Mutations in a nanobody designed against ribosomal protein L7ae

The nanobody covers a mostly helical surface of 50S ribosomal protein L7ae from Bacillota, where aromatic and aliphatic side chains lie among polar and charged ones. All structures and outcomes described here are computed, with each design assessed at its predicted interface, and none is measured.

Target sequence, possibly one domain of the protein: MQNVESGQNKETAKQTADRSSENKIRAYLGFSLRNKTLTLGTDGIEALKKGVRLLIADETIGATAKKRLIACAAEMKCPLYLYRGNIGVFISRPAVKAAALKDKNLADALEKTVRANEQWKLYSGGEI

Starting nanobody sequence: QVQLQESGGGLVQAGDSLRLSCTTSGSDLDDYSMGWFRQAPGEEREFGASILIPGYTKYADSVKGRFTISRDNAKNTVYLQMNSLKAEDTAVYYCAALRLPAIDFEKNDGYWGQGTQVTVSS

Backbone model:
């Protein structure tokens, strides 16, 4: 099956910005996973007592899991961002639908990137 | 494509400090891992320092503690502050960039500047 976007079309400015954003997200999450500052999954995230700097999840994560993540964000006083796709794709673990970043530098870099990206939304119960 | 321009090289005495700059154009600096490499006459280009992603720097053992890499994204510029210079630091210094998510300069061809000469006399 042909990939219409690959090798046959000029990239638009929006497509370039989207690819740049995806590249950065993949780099920051991948690095956080490798240096063991990324906690995966709602159960693992709830087990954390402190040190959560940023929470991310699929927008389509189930309602019960979403409530648990919202409670964790409030407890940790950190932002929660919701992604319109699957966050697990960025780290080649498609079953992953939620993650917590514990490294301040990576969390700050990721938040700056996703704040500017329309595929990501800050959960409205939290303040920017 | 990103273009890199080094500046700030020159002739200094051993023990002096010097700051190199690398200005990027054609792309935003945040899209890249950035590094400084150097090449002395008759030698292979060797790693000096890098900022792989925000908050993560690496240094070659030969420069650790004397050199500091930093970036200013607003100016699209990466700096190499070189302190306590030695004759062994004499080389052409090259700025290099890898488009993220690539961070390993050994495994990926990057973009390279033209180089700036640093000469340290005793």
């Amino acid at each position: 099956m042909q990939n219409v976007e690959s090798g046959q079309n000029k990239e638009t400015a929006k497509q370039t910005a989207d690819r740049s954003s995806e590249n950065k997200i993949r780099a920051y999450l991948g690095f956080s996973l490798r240096n063991k500052t990324l906690t995966l999954g709602t159960d693992g995230i709830e087990a954390l007592k402190k040190g959560v700097r940023l929470l991310i999840a699929d927008e389509t994560i189930g309602a019960t899991a979403k409530k648990r993540l919202i409670a964790c964000a409030a407890e940790m006083k950190c932002p929660l961002y919701l992604y319109r796709g699957n966050i697990g794709v960025f780290i080649s673990r498609p079953a992953v639908k939620a993650a917590a970043l514990k490294d301040k530098n990576l969390a700050d870099a990721l938040e700056k990137t996703v704040r500017a990206n329309e595929q990501w939304k800050l959960y409205s119960g939290g303040e920017i | 494509q990103v273009q890199l321009q080094e500046s700030g090289g020159g002739l200094v005495q051993a023990g002096d400090s010097l700051r190199l700059s690398c200005t990027t154009s054609g792309s935003d600096l945040d899209d890249y891992s950035m590094g400084w490499f150097r090449q002395a006459p008759g030698e292979e280009r060797e790693f000096g320092a890098s900022i792989l992603i925000p908050g993560y720097t690496k240094y070659a053992d030969s420069v650790k503690g004397r050199f500091t890499i930093s970036r200013d994204n607003a100016k699209n510029t990466v700096y190499l502050q070189m302190n306590s210079l030695k004759a062994e630091d004499t080389a052409v210094y090259y700025c290099a960039a890898l488009r993220l998510p690539a961070i390993d300069f050994e495994k990926n061809d990057g973009y390279w500047g033209q180089g700036t000469q640093v000469t340290v006399s005793s």

Residues are numbered sequentially along each chain, without an antibody numbering scheme. Each design is made from, and compared with, the best design so far, called the parent.

The first design changes tyrosine 56 to lysine in the nanobody's CDR2 loop. The tyrosine packs against target Phe31, Asp103 and Leu106 and hydrogen bonds to Asn35 and Asp103. The mutation is predicted to be very harmful and is discarded. No reliable binding pose emerges. Lysine could in principle pair with Asp103, but its flexible, charged chain is probably a poor substitute for a flat ring against the hydrophobic Phe31 and Leu106.

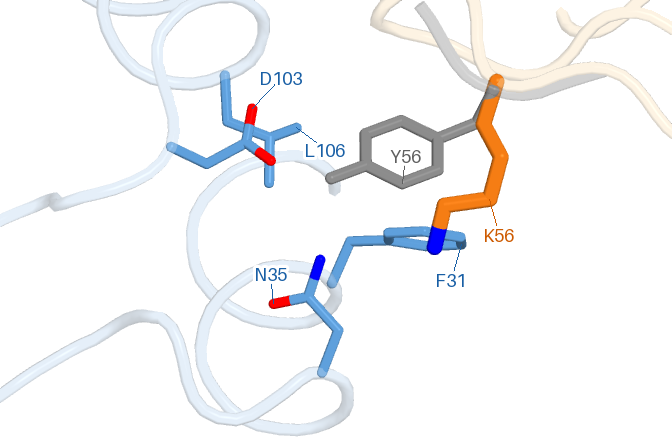
Tyrosine 56 to lysine, laid onto the parent's pose near target Phe31, Asn35, Asp103 and Leu106, with the old side chain gray, the new one orange and target residues blue. The close-ups each come from a single predicted structure, whose polar contacts are dashed; only those that persist from model to model count as bonds in the text.

In CDR1, a design changes serine 33 to leucine. The serine makes no consistent contact with the target. This design ranks better and becomes the parent. Leu33 packs against target Phe31, and CDR2 adjusts: Leu52 gains contacts with Tyr28 and Phe31, Ile53 trades Phe31 for Asn105, and Pro54 leaves Tyr28 and Ala109. The larger, nonpolar side chain likely fills space beside the Phe31 ring that serine cannot reach.

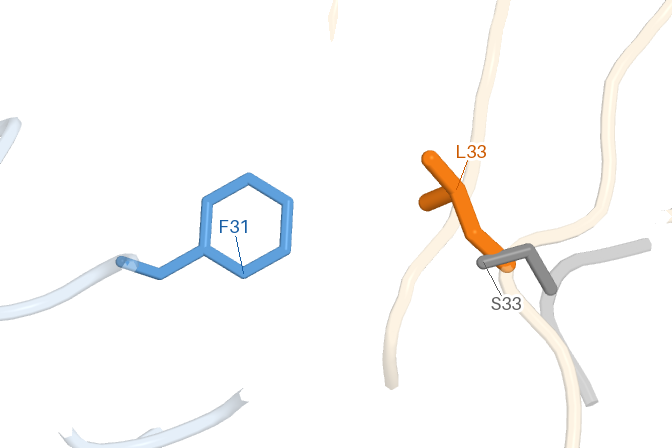
Serine 33 to leucine, with target Phe31.

Two CDR3 mutations come together, proline 101 to threonine and aspartate 104 to arginine. The proline rests on target Asn23 and Arg26, while the aspartate only grazes Arg34. The result is a far poorer predicted binder, and neither mutation is kept. The model finds no dependable pose. Removing the proline may loosen the loop, and the arginine may repel target Arg34, but this design cannot separate the two effects.

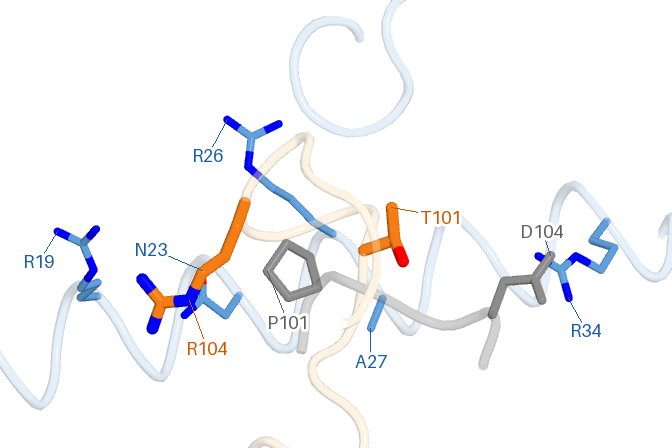
Proline 101 to threonine and aspartate 104 to arginine, laid onto the parent's pose near target Arg19, Asn23, Arg26, Ala27 and Arg34.

A single mutation, proline 101 to glutamate, replaces the same ring that lies against target Asn23 and Arg26. It is computed to be strongly unfavorable, so the parent stands. Again the complex cannot be modelled with confidence. Although glutamate complements the charge of Arg26, it lacks the ring that restrains the backbone, which suggests that loop shape matters more here than a possible ion pair.

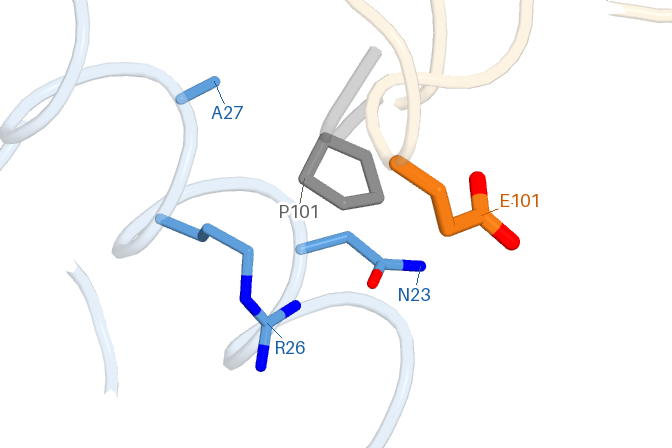
Proline 101 to glutamate, with target Asn23, Arg26 and Ala27.

Another design changes aspartate 31 to tryptophan in CDR1, where the aspartate hydrogen bonds to target Ser20 and forms a salt bridge with Lys24. It ranks far worse and is set aside. The tryptophan packs against Ser20 but makes neither polar interaction, and the nanobody's Asp30 takes up a salt bridge with Lys24 instead. A bulky aromatic side chain seems ill suited to this polar edge of the site.

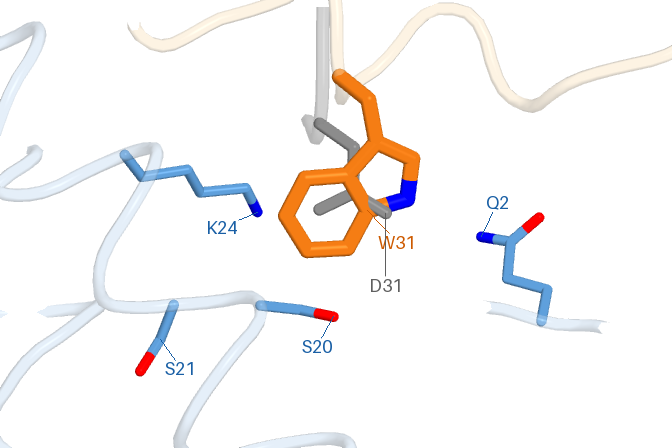
Aspartate 31 to tryptophan, with target Gln2, Ser20, Ser21 and Lys24.

In CDR2, the mutation glycine 55 to asparagine adds a side chain to a residue whose backbone hydrogen bonds to target Asn105. The change is predicted to be helpful and joins Leu33 in the parent. The backbone bond persists, and in CDR3 Ile103 gains a contact with target Gly30. These small differences do not clearly explain the gain. Asparagine tolerates many of the turn conformations that glycine adopts, so it may preserve the loop while offering a polar group near Asn105.

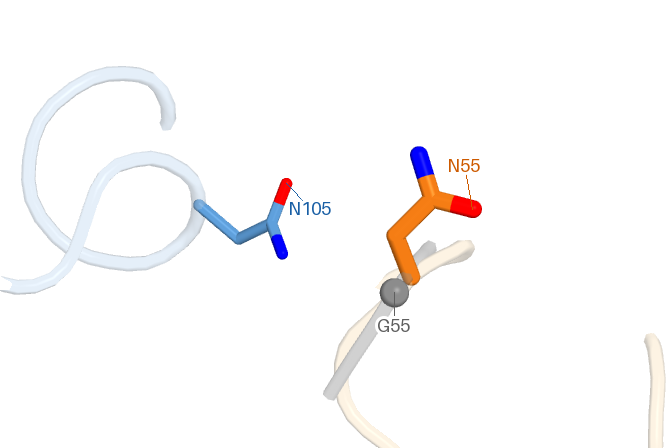
Glycine 55 to asparagine, with target Asn105.

The next design combines isoleucine 53 to leucine with tyrosine 56 to phenylalanine. Ile53 contacts target Tyr28, Asn105, Leu106 and Ala109, while Tyr56 lies against Phe31, Asp103 and Leu106 and hydrogen bonds to Asn35. Together they give a better predicted binder, and both are carried forward. Leu53 retains Tyr28, Leu106 and Ala109. Phe56 keeps all the packing of the tyrosine but, lacking a hydroxyl, loses the bond to Asn35. The nanobody's Asp31 also loses its salt bridge with Lys24. A closer hydrophobic fit may outweigh these losses, though neither mutation can be credited alone.

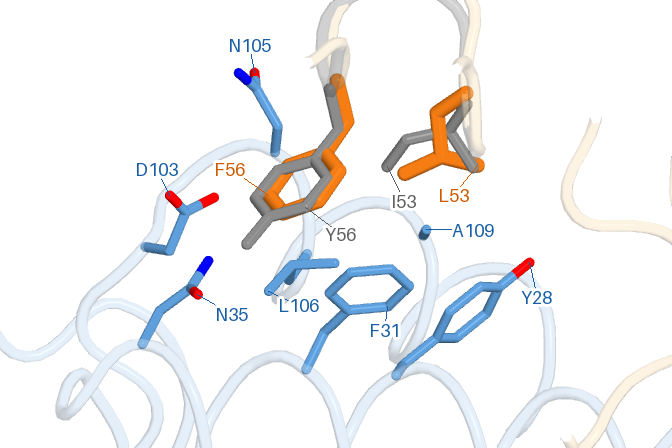
Isoleucine 53 to leucine and tyrosine 56 to phenylalanine, with target Tyr28, Phe31, Asn35, Asp103, Asn105, Leu106 and Ala109.

The same positions then receive leucine 53 to tyrosine and phenylalanine 56 to leucine. In the parent, both side chains touch target Leu106, with Leu53 also on Tyr28 and Ala109 and Phe56 on Phe31 and Asp103. This pair is computed to be unfavorable and is dropped. Tyr53 now packs against Lys24 and makes a backbone hydrogen bond to Tyr28, while Leu56 moves to Tyr28 and Asn105. Asp31 regains its salt bridge and Pro54 reaches Ala109, but Asn55 loses its backbone bond to Asn105 and Ile103 its packing on Arg34. Moving the aromatic ring from 56 to 53 appears to shift the loop, leaving neither residue on Leu106.

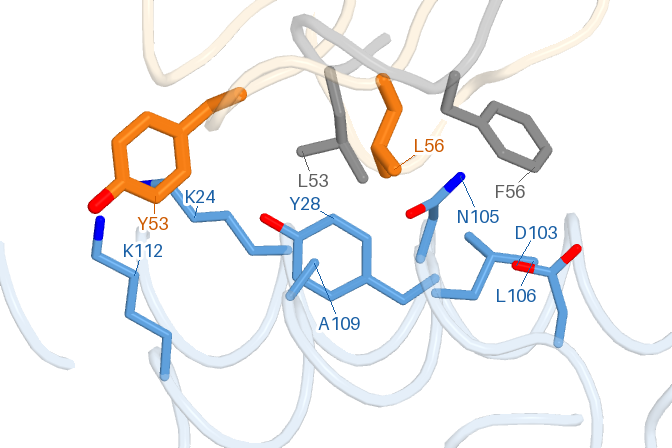
Leucine 53 to tyrosine and phenylalanine 56 to leucine, with target Lys24, Tyr28, Asp103, Asn105, Leu106, Ala109 and Lys112.

In CDR3, a design changes isoleucine 103 to threonine. The isoleucine lies along target Ala27, Gly30, Phe31 and Arg34, and its backbone hydrogen bonds to Arg34. The design ranks worse, leaving the parent unchanged. Threonine hydrogen bonds to Arg34 but packs only against Phe31. It is probably too short to cover the stretch of helix left accessible by the small Ala27 and Gly30.

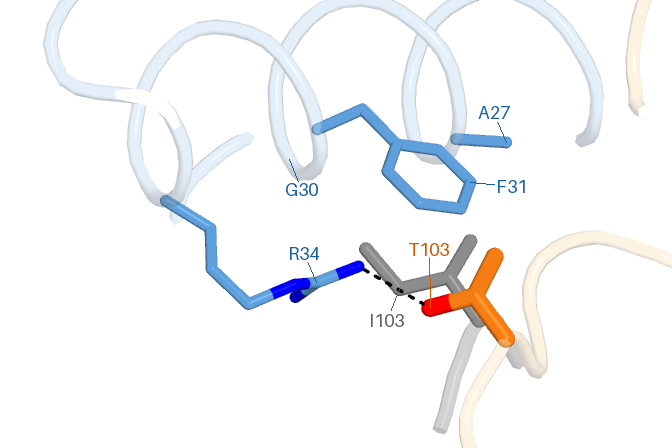
Isoleucine 103 to threonine, with target Ala27, Gly30, Phe31 and Arg34.

The mutation proline 101 to serine puts a small polar residue in place of the ring on target Asn23 and Arg26. It is predicted to be very harmful and is not retained. Serine contacts Asn23 only. Its neighbors also lose interactions: Leu100 its backbone hydrogen bond to Asn23, and Ile103 both its contact with Gly30 and its backbone bond to Arg34. This spread suggests that the proline positions the residues on either side of it.

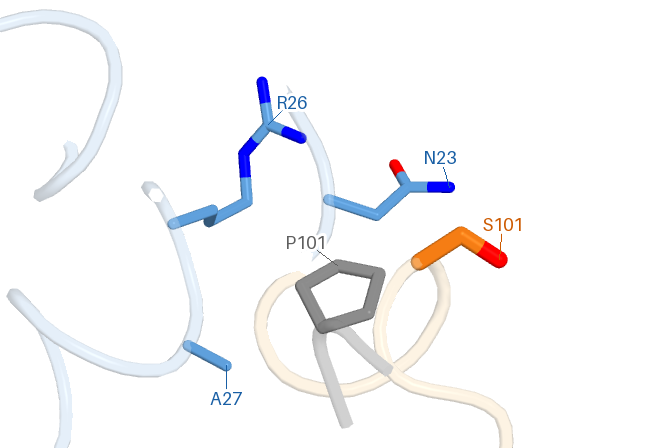
Proline 101 to serine, with target Asn23, Arg26 and Ala27.

Back in CDR1, leucine 33 to asparagine replaces the side chain that packs against target Phe31. The design is a much poorer predicted binder, and leucine stays. No convincing pose is found. Asparagine is close to leucine in size and branching but is polar, so the comparison points, as serine does, to a need for nonpolar surface beside Phe31.

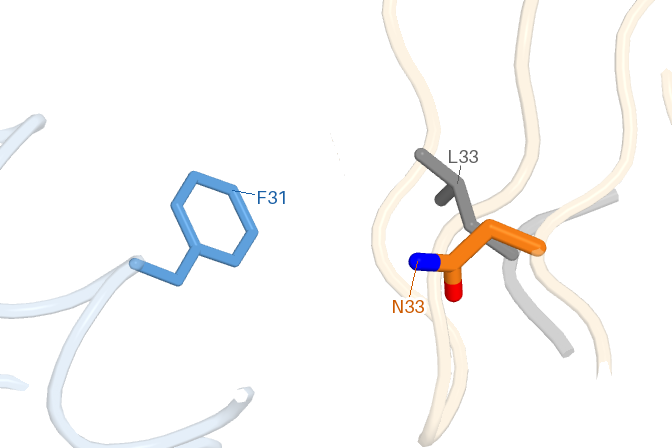
Leucine 33 to asparagine, with target Phe31.

A nearby mutation is aspartate 30 to tyrosine, at a residue that makes only glancing contact with target Lys24. This design ranks worse and is rejected. The tyrosine touches Lys24 just as lightly, so the contacts do not explain the result. One possibility is that the aspartate's negative charge helps near the lysine even without a steady salt bridge.

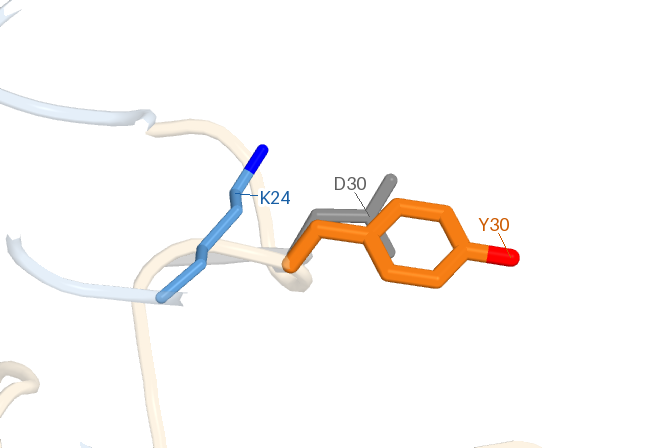
Aspartate 30 to tyrosine, with target Lys24.

The mutation isoleucine 103 to valine removes one carbon from the residue that spans target Ala27, Gly30, Phe31 and Arg34. The change is computed to be unfavorable, and isoleucine remains. Valine keeps only the Phe31 contact and loses the backbone bond to Arg34, although Asp31 recovers its salt bridge with Lys24. Since nonpolar valine and polar threonine lose the same packing, reach seems to be what both lack.

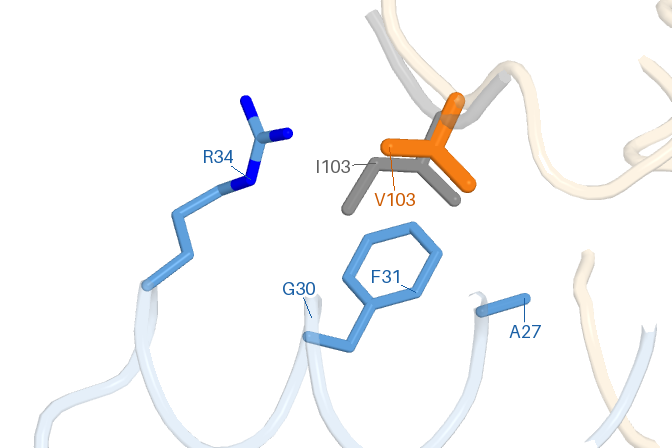
Isoleucine 103 to valine, with target Ala27, Gly30, Phe31 and Arg34.

With proline 101 to glycine, the residue resting on target Asn23 and Arg26 gives up its side chain entirely. The design ranks far worse and is discarded. Glycine merely brushes Asn23, Arg26 and Ala27, and Ile103 no longer packs on Ala27, Gly30 or Phe31. A restored salt bridge from Asp31 to Lys24 and a contact from Leu53 to Asn105 do not compensate. As with the other replacements, a more flexible CDR3 is the likely cause.

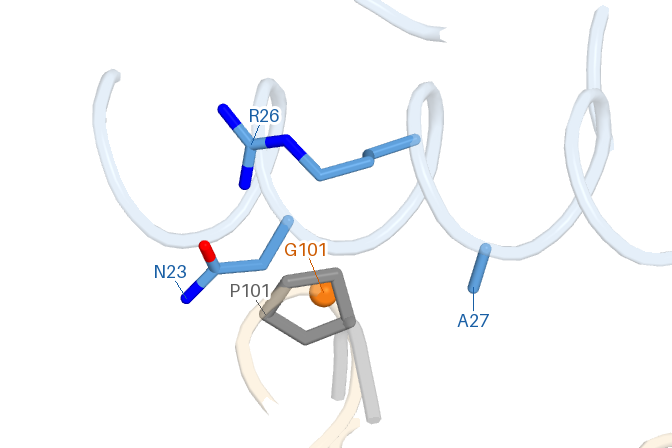
Proline 101 to glycine, with target Asn23, Arg26 and Ala27.

A further CDR3 design changes aspartate 104 to histidine, where the aspartate lies at the margin of contact with target Arg34. The mutation is predicted to be harmful and is not adopted. Histidine does form a hydrogen bond to Arg34, so the contacts alone do not account for the decline. Losing a negative charge beside the arginine may cost more than the new bond supplies.

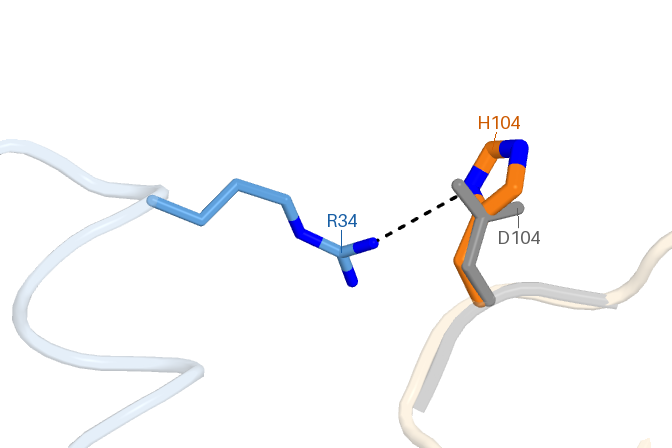
Aspartate 104 to histidine, with target Arg34.

The best design overall carries serine 33 to leucine, isoleucine 53 to leucine, glycine 55 to asparagine and tyrosine 56 to phenylalanine. It is a far better predicted binder than the starting nanobody, with a confidently modelled interface. In its final model, Asn55 packs against target Asn105 and hydrogen bonds to it through both backbone and side chain.

Final nanobody sequence: QVQLQESGGGLVQAGDSLRLSCTTSGSDLDDYLMGWFRQAPGEEREFGASILLPNFTKYADSVKGRFTISRDNAKNTVYLQMNSLKAEDTAVYYCAALRLPAIDFEKNDGYWGQGTQVTVSS

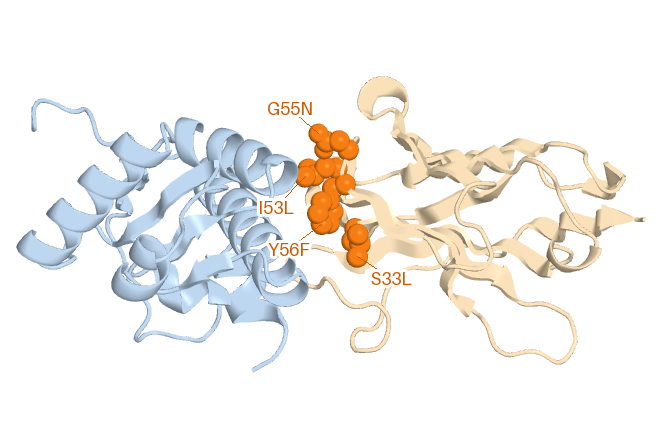
The whole final complex, with the target pale blue, the nanobody pale orange and side chains that differ from the start shown as orange spheres.

Against this target, the predictions favor hydrophobic cover of Tyr28, Phe31, Leu106 and Ala109. The nanobody supplies it with Leu33 and Leu52 and with the pairing of an aliphatic Leu53 and an aromatic Phe56, whose ring needs no hydroxyl. In CDR3, they favor a rigid Pro101 on target Asn23 and Arg26, flanked by Leu100 bonding to Asn23 through its backbone and by an Ile103 long enough to span Ala27 to Arg34. At the polar margins, they favor Asn55 beside target Asn105, Asp31 beside Ser20, and aspartates at 30 and 104 near Lys24 and Arg34. They disfavor a polar residue at 33, lysine at 56, moving the aromatic ring from 56 to 53, large rings at 30 or 31, a shorter side chain at 103 and every tested replacement of Pro101. An added hydrogen bond or salt bridge is not predicted to make up for lost packing.